# Shaping a minibinder for a THUMP domain-containing protein

The target is a THUMP domain-containing protein from Methanobacterium, or possibly one domain of it.

Target sequence: MCTNEKFDILVMLKNHDPDELEDILSKIKDMNTSANKESQYFYIKECEVLKTLLIESNLDSKCTAHKLREDHGETVSYAVHMDGAVKTSLRCILQKVVELLDSKIKEGDSFKVVSNLRSMNLKSSEELNAAVSKEIENKLNLRCDEENPYWIVQLEVLGENTGITIFKHKNLLEMIQTH

Starting binder, 94 residues: NATLIGYWPAMGIPLMLRPAGQPDGRWIVNLRLERSAATPTPEQRRALEETFDRLERDTREFLERQGVPEAEIRRAMEELRRARREVLEEFDRR

The site centres on the target's strand from F42 to E46, flanked by helical residues L21 to K29 and by loops carrying E5, E38 and Y41. The binder pairs its first strand with that strand and lays its first helix alongside. Every structure and binding outcome here is computed rather than measured.

Mutations are always in the binder, and each mutant is compared with the template, the best design so far.

## 1. Y7F and L55D

Do Y7F and L55D weaken the interaction? Yes, the predicted loss is large. In the template, strand residue Y7 rests against the target's L25, K29 and F42, while helix residue L55 only grazes target Y43. The mutant cannot be placed reliably. Either the missing hydroxyl or a charge disturbing the binder's helix could be responsible.

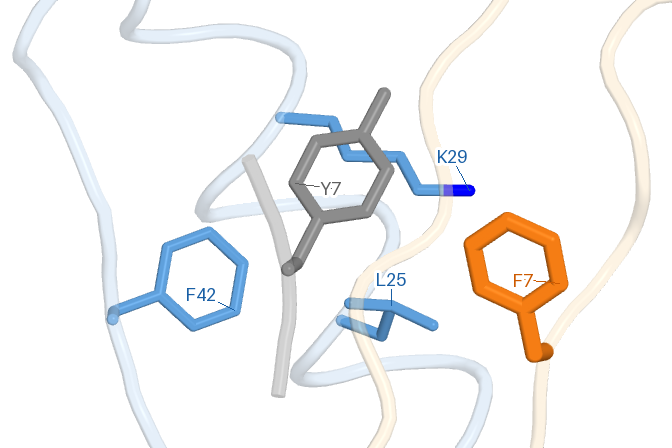
Y7F laid onto the template's pose near target L25, K29 and F42, with the old side chain gray, the new one orange and target residues blue. In every panel, a dashed line is a polar contact in that particular model; the discussion ignores those that don't recur across predictions.

## 2. G6A

What is the expected outcome of G6A? Probably improved binding. Glycine in the first strand hardly reaches the target's F42 and Y43, whereas alanine packs against Y43. Binder I5 gains contact with target I44, and binder Y7 trades side-chain packing on F42 for I28. The methyl group plausibly fills a gap and steadies the strand. This mutant becomes the template.

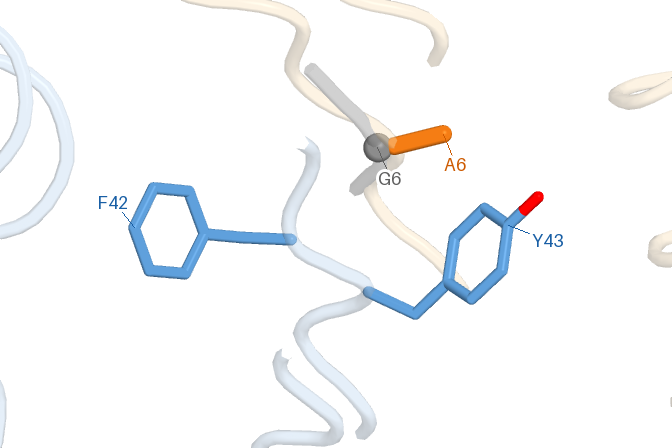
G6A beside target F42 and Y43.

## 3. D58A

How does D58A look for binding? Very poor, with a steep predicted decline. From the binder's helix, D58 touches the target's Y43 and hydrogen-bonds to it. Alanine cannot make that bond, and no dependable pose emerges. This single mutation suggests that the aspartate helps anchor the helix.

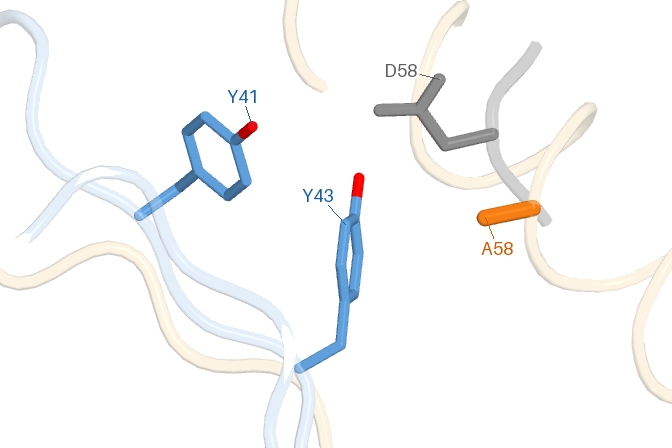
D58A near target Y41 and Y43.

## 4. N1Y and I5F

Is N1Y with I5F a gain, a loss or neutral? A large predicted loss. Terminal N1 merely brushes target E46, but strand residue I5 nestles among the target's L21, L25 and I44. The mutant's position is uncertain. A phenyl ring may be too bulky there, although N1Y could also contribute.

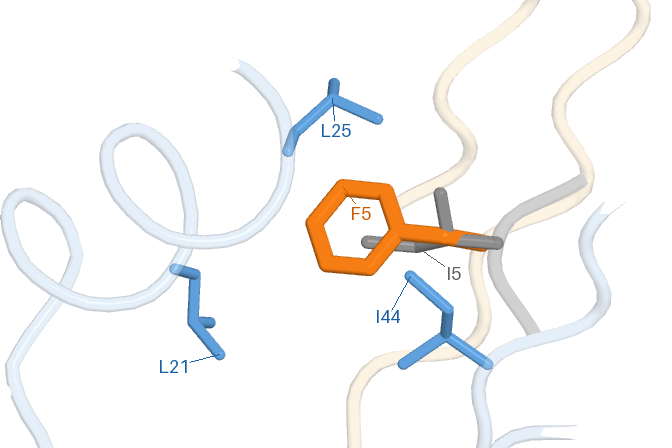
I5F among target L21, L25 and I44.

## 5. E34Q and Q66N

Would dropping the E34Q, Q66N mutant mean missing a better binder? No, predicted binding declines. Loop residue E34 forms a salt bridge with the target's K29, which neutral glutamine scarcely touches. On the helix, N66 hydrogen-bonds to target E5, where Q66 makes little contact. The lost charge pair may outweigh that bond, but neither mutation is tested alone.

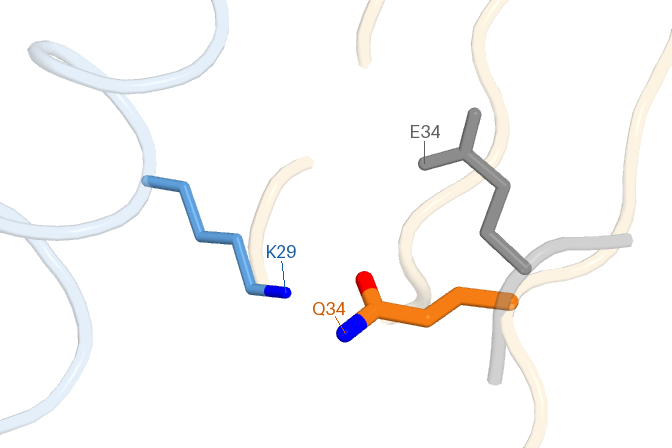
E34Q beside target K29.

## 6. I5R

Does I5R weaken the interaction? Yes, it is predicted to. Isoleucine's compact hydrocarbon suits the greasy patch formed by the target's L21, L25 and I44. Arginine is long, charged and costly to bury, which may explain why the mutant finds no convincing pose, even with target E22 nearby.

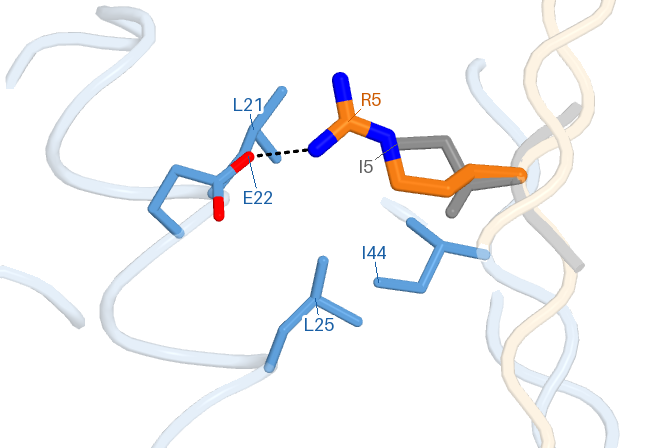
I5R near target L21, E22, L25 and I44.

## 7. W8Y and E50R

What should we expect from W8Y with E50R? Probably much stronger binding. Strand residue Y8 keeps tryptophan's packing against the target's Y41 and Y43 and adds a hydrogen bond to Y43. On the helix, E50 has no lasting target contact, whereas R50 forms a salt bridge with target E38. Binder A47 also takes over from A10 in touching E38. Either new polar interaction could drive the gain, and both mutations enter the template.

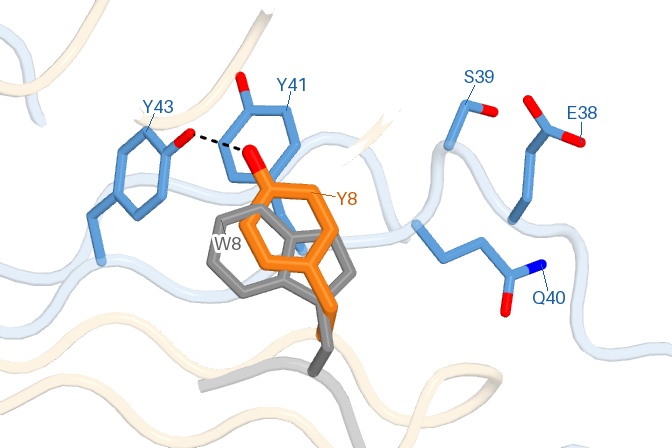
W8Y near target E38, Y41 and Y43.

## 8. E34R and R65Q

How do E34R and R65Q look together? Predicted binding deteriorates sharply. The template's E34 pairs with target K29, and its helix residue R65 pairs with target E5, though it also lies near the target's positive K6 and K45. The mutant has no trustworthy pose. Removing both salt bridges, while putting a positive charge near K29, is a plausible cause.

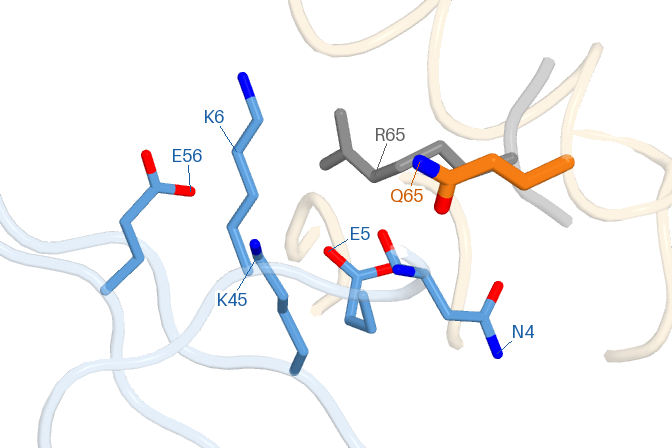
R65Q laid onto the template's pose near target N4, E5, K6 and K45.

## 9. Y8F and M16E

Where does Y8F with M16E fall: gain, loss or neutral? It is a heavy loss in the prediction. F8 still packs against the target's Y41 and Y43 but lacks the hydroxyl that bonds to Y43. In the second strand, M16 makes no persistent target contact, while E16 brings negative charge close to target E22. Both changes may hurt, and a new salt bridge from binder R32 to E22 does not compensate.

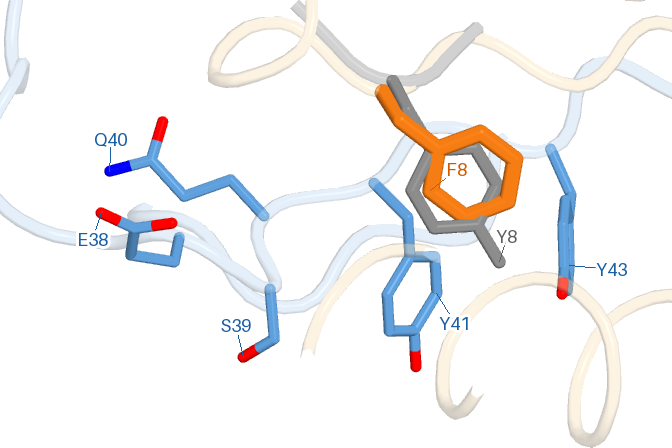
Y8F near target E38, Y41 and Y43.

## 10. E34S and E61Y

Would we overlook a better binder by discarding E34S with E61Y? No, computed binding falls a long way. S34 loses the salt bridge and has no steady hold on target K29. On the helix, Y61 hydrogen-bonds to the backbone of target N4, where E61 only skims target K6. Again, losing E34 accompanies a decline, though a second mutation clouds the cause.

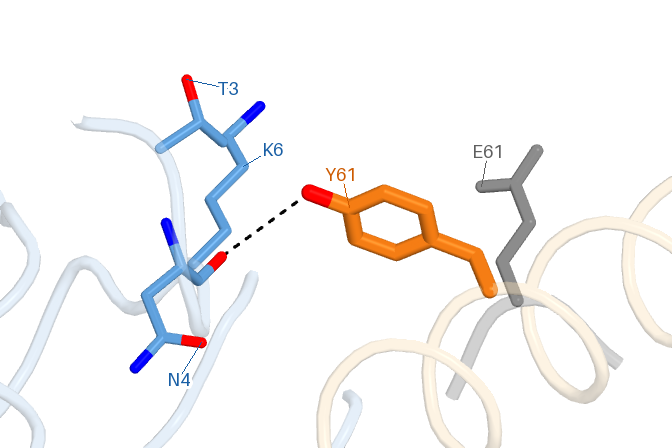
E61Y near target T3, N4 and K6.

## 11. Y8D

Does Y8D loosen the interaction? Yes, severely, according to the prediction. Aspartate can accept hydrogen bonds, but it is short, charged and has no ring to lay against the target's Y41 and Y43. The mutant cannot be positioned with confidence, suggesting that this position needs aromatic packing and that polarity alone is insufficient.

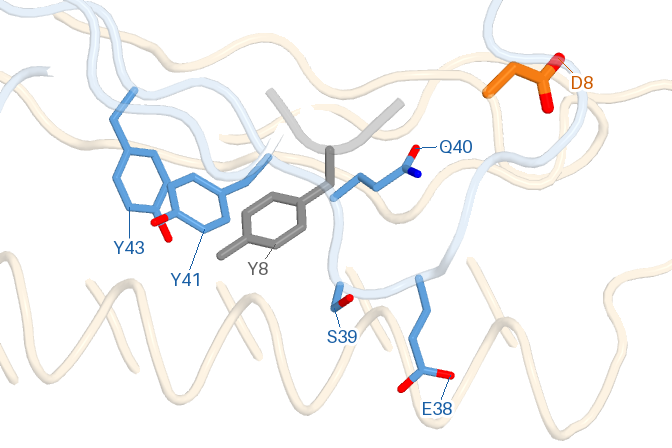
Y8D laid onto the template's pose near target E38, Y41 and Y43.

## 12. P14E

What outcome is expected for P14E? Probably tighter binding. Proline in the second strand has no regular target contact. Glutamate packs against the target's L25 and K29 and gives K29 a second salt bridge. These additions appear to outweigh binder R32 approaching K29 and the loss of helix contacts with target K45 and E5. Removing proline may also suit the strand. P14E joins the template.

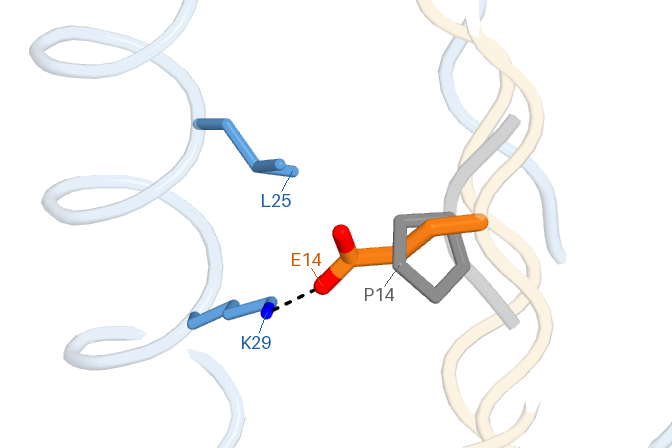
P14E beside target L25 and K29.

## 13. I5L

How does I5L look? Very poor: modelled binding drops steeply. Leucine keeps the backbone hydrogen bond to target I44, but its packing shifts from the target's L21 and E22 to L25 and I44. Despite some new contacts elsewhere, target Y43 loses its packing with binder L4 and A6 and its hydrogen bond with binder Y8. Simply moving the side chain's branch point seems to unsettle the strand.

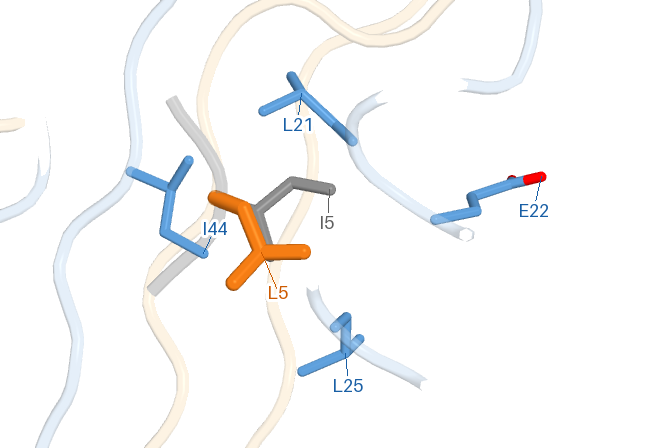
I5L among target L21, E22, L25 and I44.

## 14. T3K

Is T3K a gain, a loss or neutral? A predicted loss. Just before the first strand, T3 makes a backbone hydrogen bond with target E46. Lysine replaces it with packing and a salt bridge to the same residue. Other contacts rearrange, and binder Y8 loses both its packing and its bond with target Y43. The new charge pair apparently cannot repay those losses.

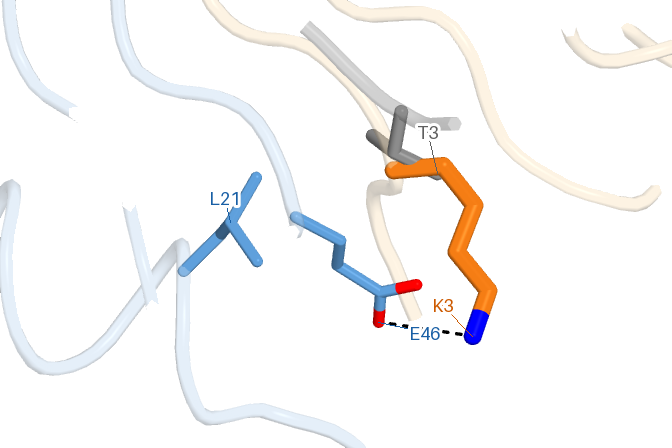
T3K near target L21 and E46.

## 15. I5A and P9R

Would setting aside I5A with P9R cost us a better binder? No, predicted binding is far weaker. The template's I5 contacts target L21 and E22, and loop residue P9 sits against target N36, Q40 and F42. The mutant yields no reliable pose. Alanine may leave a gap and arginine may loosen the loop, but their effects cannot be separated.

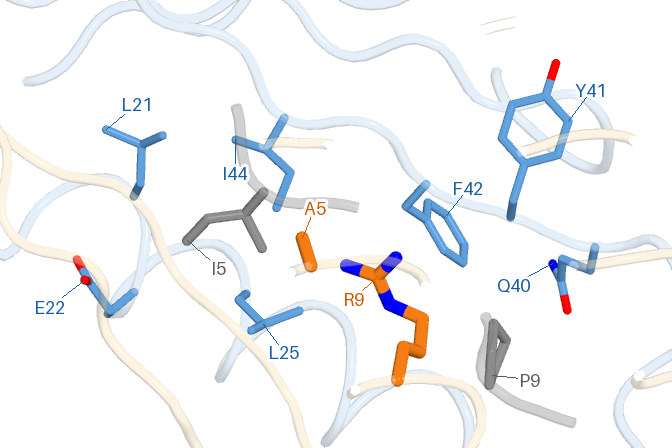
I5A and P9R laid onto the template's pose near target L21, E22, Q40 and F42.

## What the target wants

The best design carries G6A, W8Y, P14E and E50R. It has a confidently modelled interface and is predicted to bind far better than the start.

Final sequence: NATLIAYYPAMGIELMLRPAGQPDGRWIVNLRLERSAATPTPEQRRALERTFDRLERDTREFLERQGVPEAEIRRAMEELRRARREVLEEFDRR

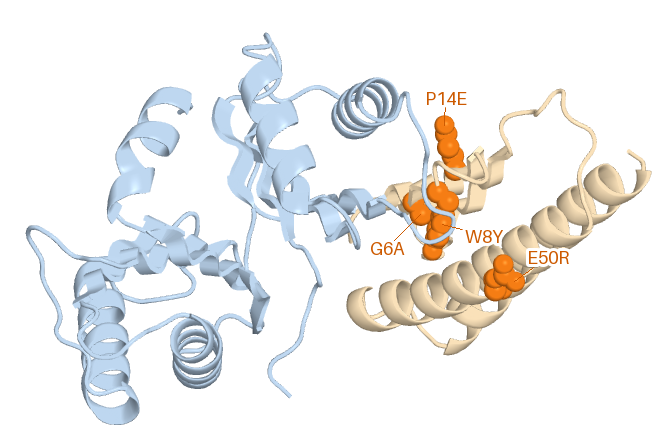
The final complex, with the target pale blue, the binder pale orange and side chains that differ from the start as orange spheres.

The predictions favor preserving the backbone pairing of binder T3, I5 and Y7 with target E46, I44 and F42. Position 5 prefers isoleucine, whose shape seems to matter as much as its hydrophobicity. Target Y43 appears to be the hub, best served by alanine at binder position 6, tyrosine at 8 and aspartate at 58.

Around this core, the favored designs match charges: binder E14 and E34 with target K29, binder R50 with target E38, and binder R65 with target E5. Of these, only E14 is tested alone. The predictions argue against reshaping position 5, removing the ring at 8 or the carboxylate at 58, and adding a salt bridge at the expense of strand pairing or the contacts around target Y43.